# Fitting a minibinder to an ArsR family regulator

This site asks a binder to cover greasy side chains while accommodating the charged ones beside them. A phenylalanine and leucines lie on a largely helical surface among arginine, lysine, histidine and serine. Covering the nonpolar groups releases water, but burying a polar group without a partner carries a cost.

The target is an ArsR family transcriptional regulator from Cyanobacteriota, possibly just one domain of it: MLQGSSNLVCDRPDGMIQLGFHALAEPLRLEVIQILHNEEVCVCDLCARLNLSPSKLSFHLRALRQANLVLSRQDGRWVYYRLNRPQFKVLMDYLEQFSAGDTVIGRVCL

The starting binder has 82 residues: QYEYLYFMVDSVLQGLLSPEERREMKQDLADIFKEEGASKEEIRRQYREARAAAIAAAGGSGASSSAIAEADEMFEEILALL

Co-folded model of the target and the binder:
């Protein structure tokens, strides 16, 4: 515990890692990620490029927002989305711990 | 659709929905189900399957009876919007 204060909260429990991978486990959401790779894109353009209704797109964007993988901003009546790259780094660092190191040779089971 | 219902139940079981987010998700799901034209009977069948799968994936500690009841209530509210 960094401090005895209840006002200091670590917002990154194992639940946020689970949310991230759950959000990415959908092909349409991976397509959203690809579209947002190098650009900020408004909701109308996302609907058109993905051939999705506004309600279906809204649902998928909510899943990505809940996992903290995308950020939105409003400019007048337009809502734009971009990747939250730091959160992608969080997921990458989680996976990296499993890709490094060596496997200890297993004992013979009896 | 099954995937939408699964995501809804999972979000409720994980405690991820504020009252405002719950309201927005209900409206989105109602709109989606109207667009797809599925009968209430078919939507209930898919809910039972998605519910069972989300409970199984959450394990015992993530699937409290109160959270499950909340998901069931939210589902019935969605059907009422159709």
């Amino acid at each position: 515990m960094l401090q005895g204060s209840s006002n200091l909260v670590c917002d990154r429990p194992d639940g946020m890692i689970q949310l991230g991978f759950h959000a990415l486990a959908e092909p349409l959401r991976l397509e959203v990620i690809q579209i947002l790779h190098n650009e900020e894109v408004c909701v109308c353009d996302l609907c058109a490029r993905l051939n999705l209704s506004p309600s279906k797109l809204s649902f998928h964007l909510r899943a990505l927002r809940q996992a903290n993988l995308v950020l939105s901003r409003q400019d007048g009546r337009w809502v734009y989305y971009r990747l939250n790259r730091p959160q992608f780094k969080v997921l990458m660092d989680y996976l990296e711990q499993f890709s490094a190191g060596d496997t200890v040779i297993g004992r013979v089971c009896l | 659709q099954y995937e939408y219902l699964y995501f809804m139940v999972d979000s409720v079981l994980q405690g991820l929905l504020s009252p405002e987010e719950r309201r927005e998700m209900k409206q989105d799901l109602a709109d989606i189900f109207k667009e797809e034209g599925a009968s209430k009977e078919e939507i209930r069948r898919q809910y039972r399957e998605a519910r069972a799968a989300a409970i199984a994936a959450a394990g015992g500690s993530g699937a409290s009876s109160s959270a499950i009841a909340e998901a069931d209530e939210m589902f019935e509210e969605i059907l009422a919007l159709l």

Every structure here, and every gain, loss or tie, is estimated by computation rather than measured. Each design applies its swaps to the running best, and swapped residues always belong to the binder.

At the start, binder Tyr4, Phe7, Met25, Leu29 and Ile32, from the first two helices, surround the target's Phe59. Binder Glu24 and Asp28 form salt bridges with target Arg62, and Glu36 with target Lys56.

## Glutamine in place of Glu3, valine in place of Ser11

In the first helix, Glu3 grazes the target's Glu26 and Ser11 hydrogen-bonds to its Gln66. The design ranks far worse and is set aside. No reliable pose emerges. Losing the hydrogen bond might matter, but the two swaps cannot be separated.

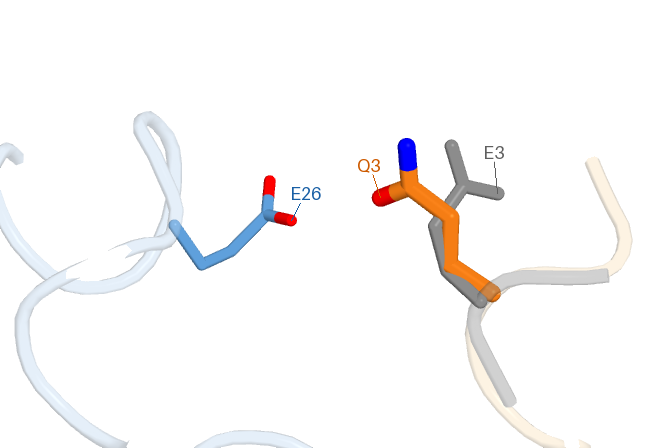
Glutamine in place of Glu3 near target Glu26, overlaid on the earlier pose, with the old side chain gray, the new one orange and the target blue. Dashes in these pictures mark polar contacts in a single prediction; a bond that most other predictions lack is treated as absent in the text.

## Aspartate in place of Met8

Met8, in the first helix, just brushes the target's Phe59. Predicted binding is much weaker, so the starting design remains the running best. The binder finds no convincing placement, plausibly because a carboxylate is costly to strip of water beside a hydrophobic patch.

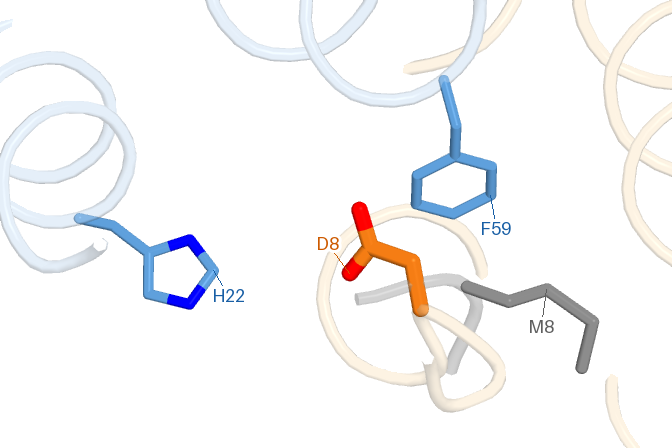
Aspartate in place of Met8, overlaid on the earlier pose, with target His22 and Phe59.

## Tyrosine in place of Phe7, leucine in place of Met25

Phe7 rests against the target's Phe59, Ala63 and Gln66, while Met25, in the second helix, also meets Phe59. This design ranks better and becomes the running best.

Tyr7 keeps Phe59 and Ala63 and hydrogen-bonds to Gln66, and both new residues reach target Arg62. Binder Ile32 loses its packing against Phe59, and Glu36 against Lys56. Tyrosine adds a polar tip to the ring and leucine is less flexible than methionine, so either could help.

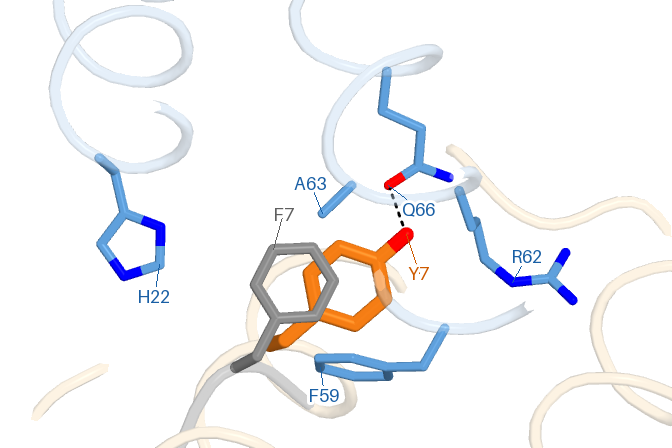
Tyrosine in place of Phe7, with target His22, Phe59, Arg62, Ala63 and Gln66.

## Methionine in place of Tyr6, asparagine in place of Leu29

Tyr6 makes glancing contact with the target's His22, and Leu29, in the second helix, lies against its Phe59. The pair underperforms badly in silico and is dropped. No dependable pose results. A polar amide probably suits the hydrophobic cluster poorly, though the swap at Tyr6 may contribute.

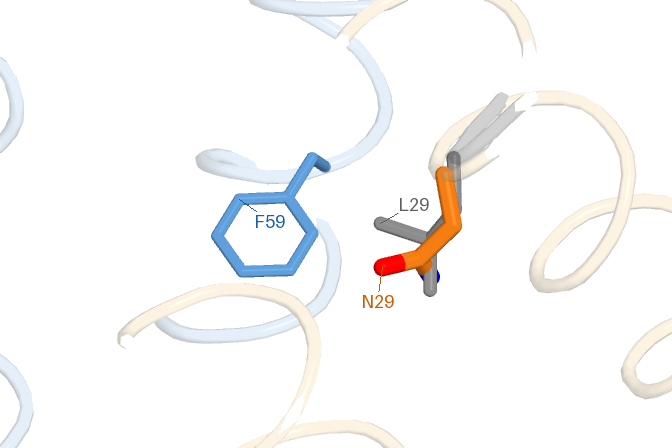
Asparagine in place of Leu29 near target Phe59, overlaid on the earlier pose.

## Valine in place of Ser11

Ser11 still hydrogen-bonds to the target's Gln66. With this swap alone, predicted binding is much stronger, and the design takes over as the running best.

The pose shifts. Val11 and Tyr7 settle against target His22, while binder Tyr4 gains target Lys56 and His60. Hydrogen bonds from Tyr7 to Gln66 and from binder Asp31 to target Ser55 disappear. Broader packing appears to outweigh those losses. The first design's setback with this valine may therefore reflect Gln3, or the absence of Tyr7 and Leu25.

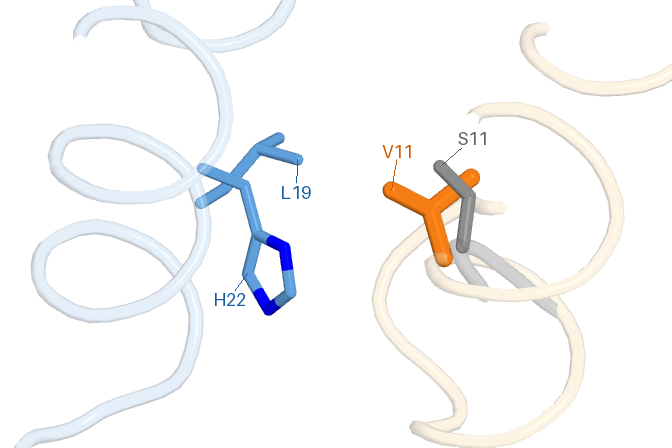
Valine in place of Ser11, with the old binder overlaid on the new pose beside target Leu19 and His22.

## Aspartate in place of Leu29

Leu29 still sits against the target's Phe59. The design ranks far worse, and leucine stays. No credible pose is found. Aspartate resembles leucine in shape but is charged, so this result, like the one with asparagine, suggests that the position needs a nonpolar side chain.

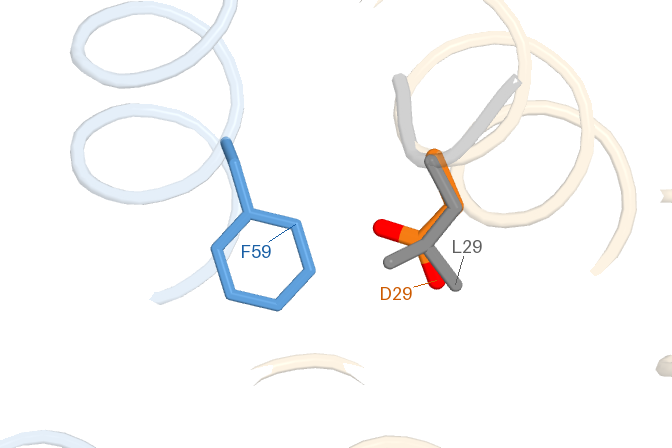
Aspartate in place of Leu29 near target Phe59, overlaid on the earlier pose.

## Asparagine in place of Tyr7, proline in place of Leu16, aspartate in place of Glu36

Tyr7 spans the target's His22, Arg29, Phe59 and Ala63. Leu16, in a loop, covers target Gly15, Gln18, Leu19 and His22, and Glu36 pairs with target Lys56. Predicted binding is far weaker, and nothing is kept. The pose becomes uncertain. Removing the ring and the leucine probably sacrifices much packing, although no single swap can be blamed.

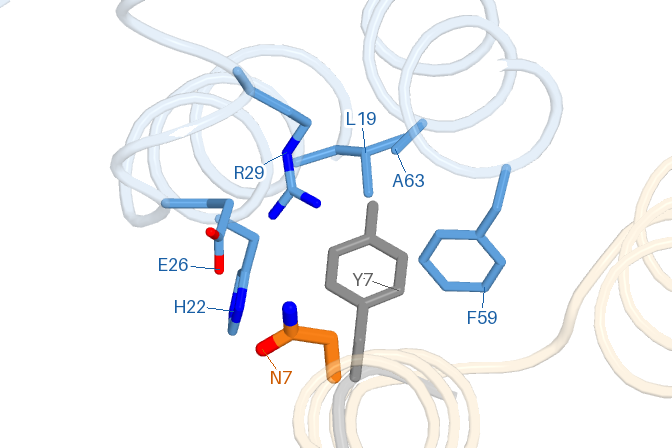
Asparagine in place of Tyr7, overlaid on the earlier pose, with target Leu19, His22, Glu26, Arg29, Phe59 and Ala63.

## Methionine in place of Leu5, leucine in place of Phe33, lysine in place of Arg51

These residues lie in the first, second and third helices respectively, and none steadily touches the target. The design outperforms the running best in silico and replaces it.

The new side chains stay off the target too. Binder Tyr4 gains a hydrogen bond to target His60, while Leu29 leaves target Phe59. The helices may have adjusted subtly, but the contacts do not reveal which swap is responsible.

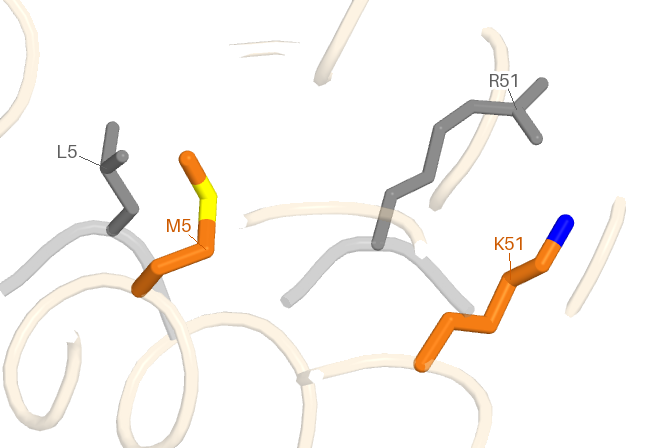
Methionine in place of Leu5 and lysine in place of Arg51, with no target residue close enough to draw.

## Leucine in place of Val12, glutamate in place of Leu17, alanine in place of Ser66

Leu17, in the loop, lies against the target's Leu19 and Gln66. Val12 and the binder's fourth-helix Ser66 have no stable target contact. The design ranks far worse and is discarded.

Glu17 hydrogen-bonds to Gln66 but abandons Leu19. The pose shifts, restoring the contacts of Leu29 and Asp31 while separating Tyr4 from target Lys56 and His60. The lost packing may explain the decline.

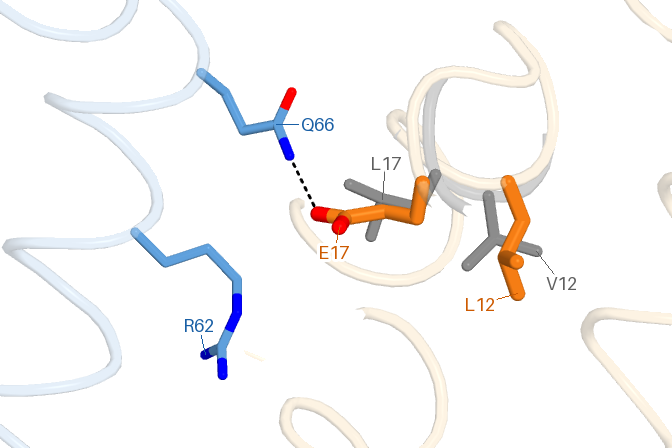
Glutamate in place of Leu17 and leucine in place of Val12, with the old binder overlaid on the new pose and target Arg62 and Gln66.

## Leucine in place of Val12, valine in place of Gly15, arginine in place of Lys34

None of these holds a lasting target contact, including the binder's Gly15 in the loop. Predicted binding is much weaker, leaving the running best unchanged.

Val15 only skims target Leu19 and Gln66. The pose shifts, and Tyr4 again loses Lys56 and His60. Leu12, shared with the previous design, may crowd the binder's helices, but it is not tested alone.

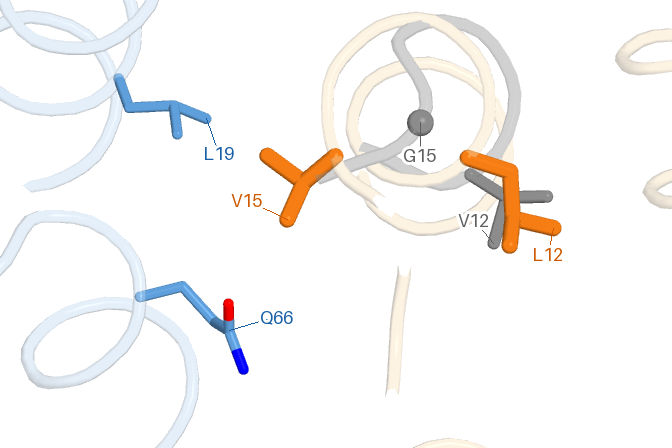
Valine in place of Gly15 and leucine in place of Val12, with the old binder overlaid on the new pose and target Leu19 and Gln66.

## Aspartate in place of Met8, on the current binder

Met8 still has only slight contact with the target's Phe59. The swap underperforms heavily in silico and is dropped. Again there is no trustworthy pose. Methionine may support the binder's own packing as well as border the interface.

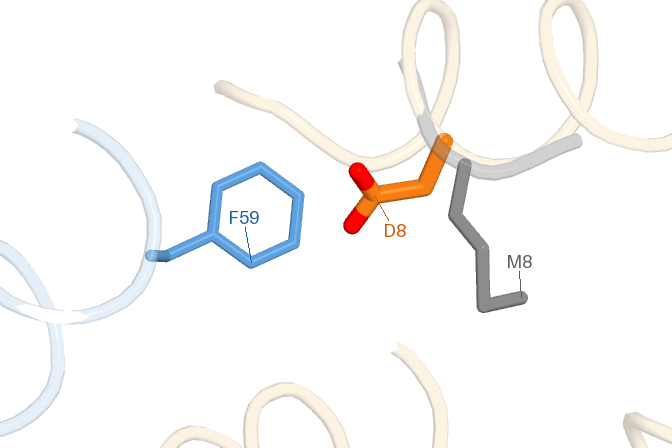
Aspartate in place of Met8 near target Phe59, overlaid on the earlier pose.

## Aspartate in place of Met8, alanine in place of Ser66

Met8 grazes the target's Phe59, while binder Ser66 has no steady partner on the target. This design ranks far worse and is not kept.

Asp8 meets Phe59 and forms a salt bridge with target Arg62, and binder Glu24 pairs with target Arg65. However, Tyr4 loses Lys56 and its hydrogen bond to His60, and Tyr7 loses Arg29. The new charge pairs apparently cannot compensate.

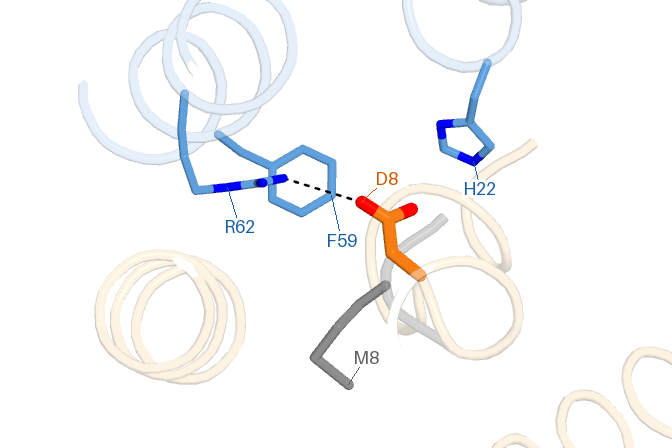
Aspartate in place of Met8, with target His22, Phe59 and Arg62.

## Phenylalanine in place of Tyr6, valine in place of Gly15

Neither binder residue consistently touches the target in the running best. Predicted binding is far weaker, so both are retained. No clear pose is obtained, and the contacts offer no explanation. Valine may deny the loop a backbone shape that glycine allows.

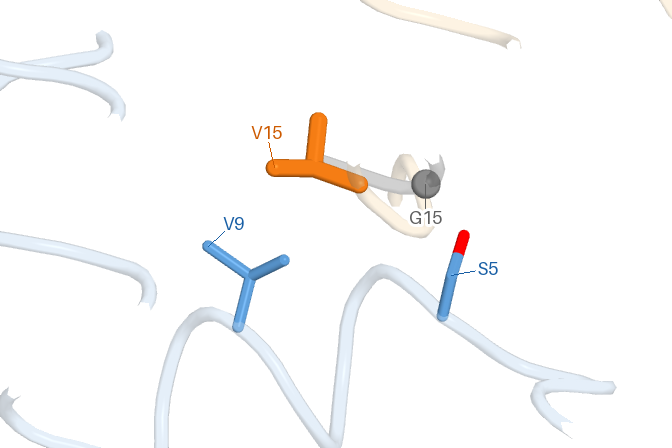
Valine in place of Gly15, overlaid on the earlier pose, with target Ser5 and Val9.

## Aspartate in place of Met8, leucine in place of Val12

Met8 brushes the target's Phe59, and Val12, a helical turn along, makes no stable contact. The design underperforms by a wide margin in silico and is set aside.

Asp8 again meets Phe59 and pairs with target Arg62, and Glu24 with target Arg65. Tyr4 loses His60 and Tyr7 loses Arg29, suggesting that the first helix sits less well.

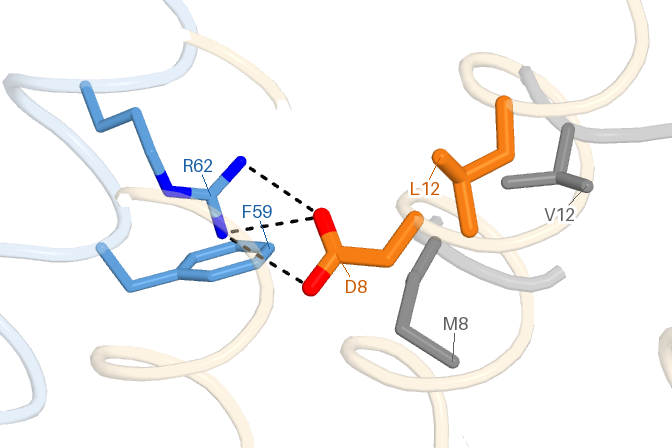
Aspartate in place of Met8 and leucine in place of Val12, with target Phe59 and Arg62.

## Arginine in place of Gly15, glycine in place of Pro19, aspartate in place of Glu36

Binder Gly15 and Pro19, the latter at the start of the second helix, lack steady target contacts. Glu36 pairs with the target's Lys56. The design ranks worse and goes no further.

Asp36 preserves the salt bridge, but Val11 loses target His22. Altered backbone flexibility around the loop is one possible cause.

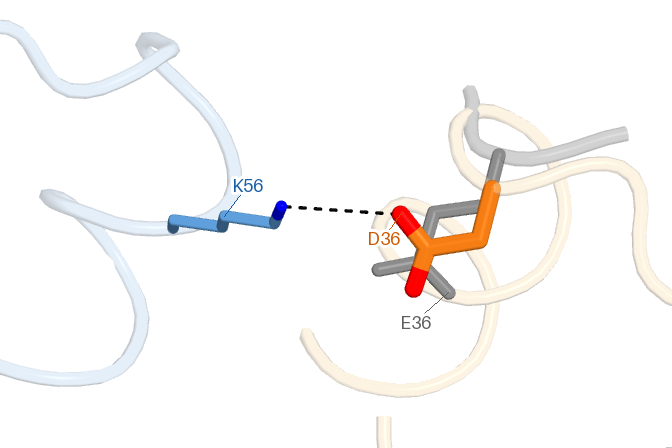
Aspartate in place of Glu36, with target Lys56.

## Methionine in place of Val9, aspartate in place of Leu17, methionine in place of Leu25

Val9 has no lasting target contact, Leu17 covers the target's Leu19 and Gln66, and Leu25 meets its Phe59. Predicted binding is much weaker, and the running best stands.

Met25 keeps Phe59, but Asp17 merely grazes Gln66. In the shifted pose, Tyr7 loses target Arg29, Val11 loses His22 and Leu16 loses Gln18. As with glutamate, an acid at position 17 may loosen the loop's hydrophobic hold, though other swaps accompany both.

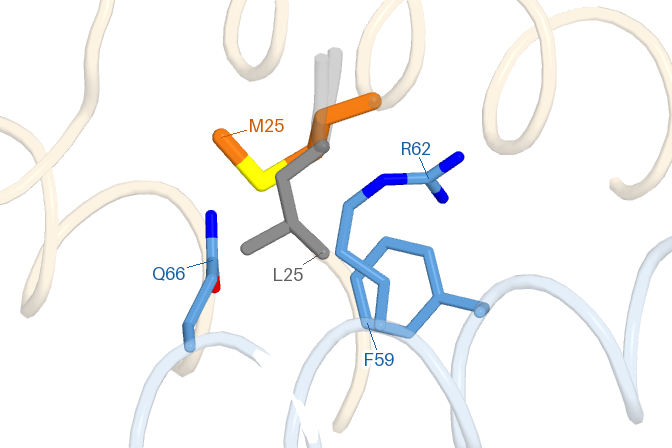
Methionine in place of Leu25, with target Phe59, Arg62 and Gln66.

## Leucine in place of Glu70

Glu70, in the fourth helix, makes no steady target contact. The design ranks about the same, so glutamate stays. Leucine makes none either, which probably explains the tie.

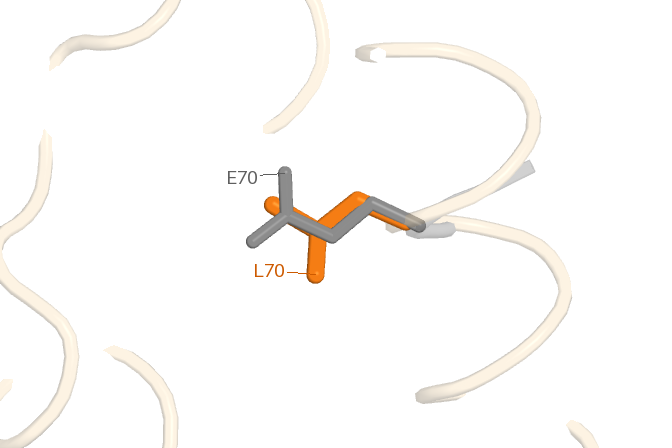
Leucine in place of Glu70, with no target residue close enough to draw.

## Aspartate in place of Met8, valine in place of Gly15

Met8 lightly touches the target's Phe59, while binder Gly15 has no stable contact. The pair ranks far worse and is dropped. The pose is unresolved. Aspartate alone has a similar effect, so this says little about valine.

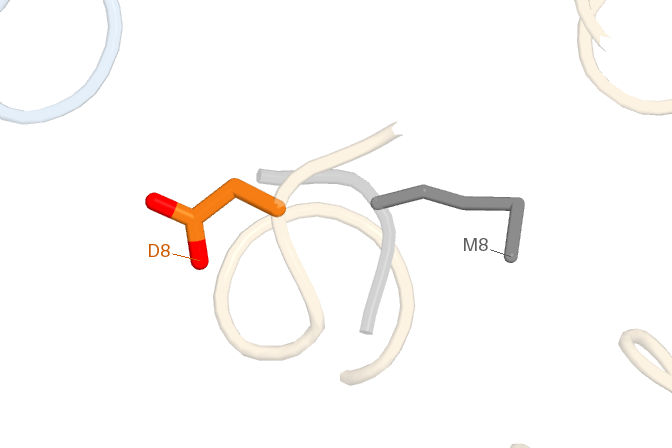
Aspartate in place of Met8, overlaid on the earlier pose, with no target residue close enough to draw.

## Alanine in place of Pro19, glutamate in place of Asp28

Pro19 has no steady target partner. Asp28 lies against the target's Ser58, Phe59 and Arg62, hydrogen-bonding to the serine and pairing with the arginine. The design underperforms sharply in silico and is discarded.

Glu28 keeps both polar bonds but loses the packing against Ser58. Binder Leu16 and Glu21 gain hydrogen bonds to target Gln66, while Leu17 loses Leu19 and Gln66, and Tyr7 loses Arg29. Either the longer acid or the missing proline could disturb the fit.

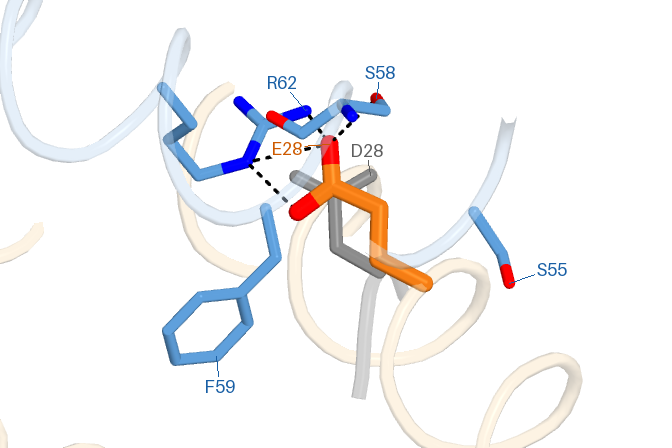
Glutamate in place of Asp28, with target Ser55, Ser58, Phe59 and Arg62.

## The final design

The best design overall carries Met5, Tyr7, Val11, Leu25, Leu33 and Lys51. It ranks far better than the start, and its interface is predicted with confidence.

Its sequence is: QYEYMYYMVDVVLQGLLSPEERRELKQDLADILKEEGASKEEIRRQYREAKAAAIAAAGGSGASSSAIAEADEMFEEILALL

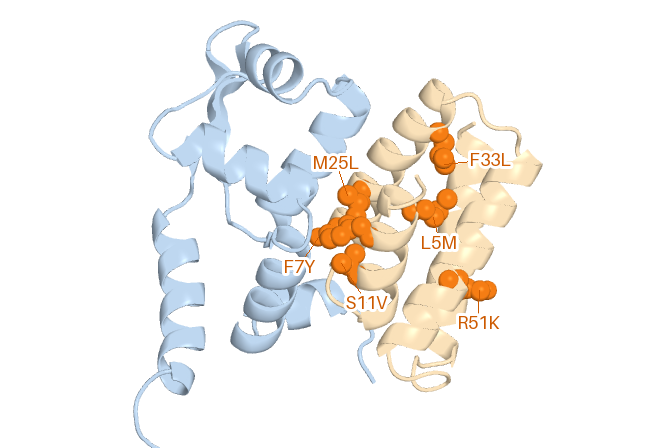
The final complex, with the target pale blue, the binder pale orange and side chains that differ from the start as orange spheres.

## What this target wants

The predictions favor a hydrophobic collar around the target's Phe59, made from aromatic binder residues at 4 and 7 and aliphatic ones at 25 and 32. Tyr4 also hydrogen-bonds to target His60. Nonpolar residues at 11, 16 and 17 cover the patch around target Leu19 and His22, with valine at 11 the clearest single gain.

At the rim, the favored design places acids at binder positions 24 and 28 for target Arg62, 36 for Lys56, and 35 for Ser53 and Ser55. Binder Asp10 hydrogen-bonds to target His22, and Glu21 meets Gln66.

The predictions disfavor aspartate at binder positions 8 and 29, even where Asp8 gains a salt bridge. Less certainly, since these swaps come only in combinations, they argue against acids at 17, leucine at 12, and replacing Gly15 or Pro19. In these models, an added polar bond does not make up for disturbed packing.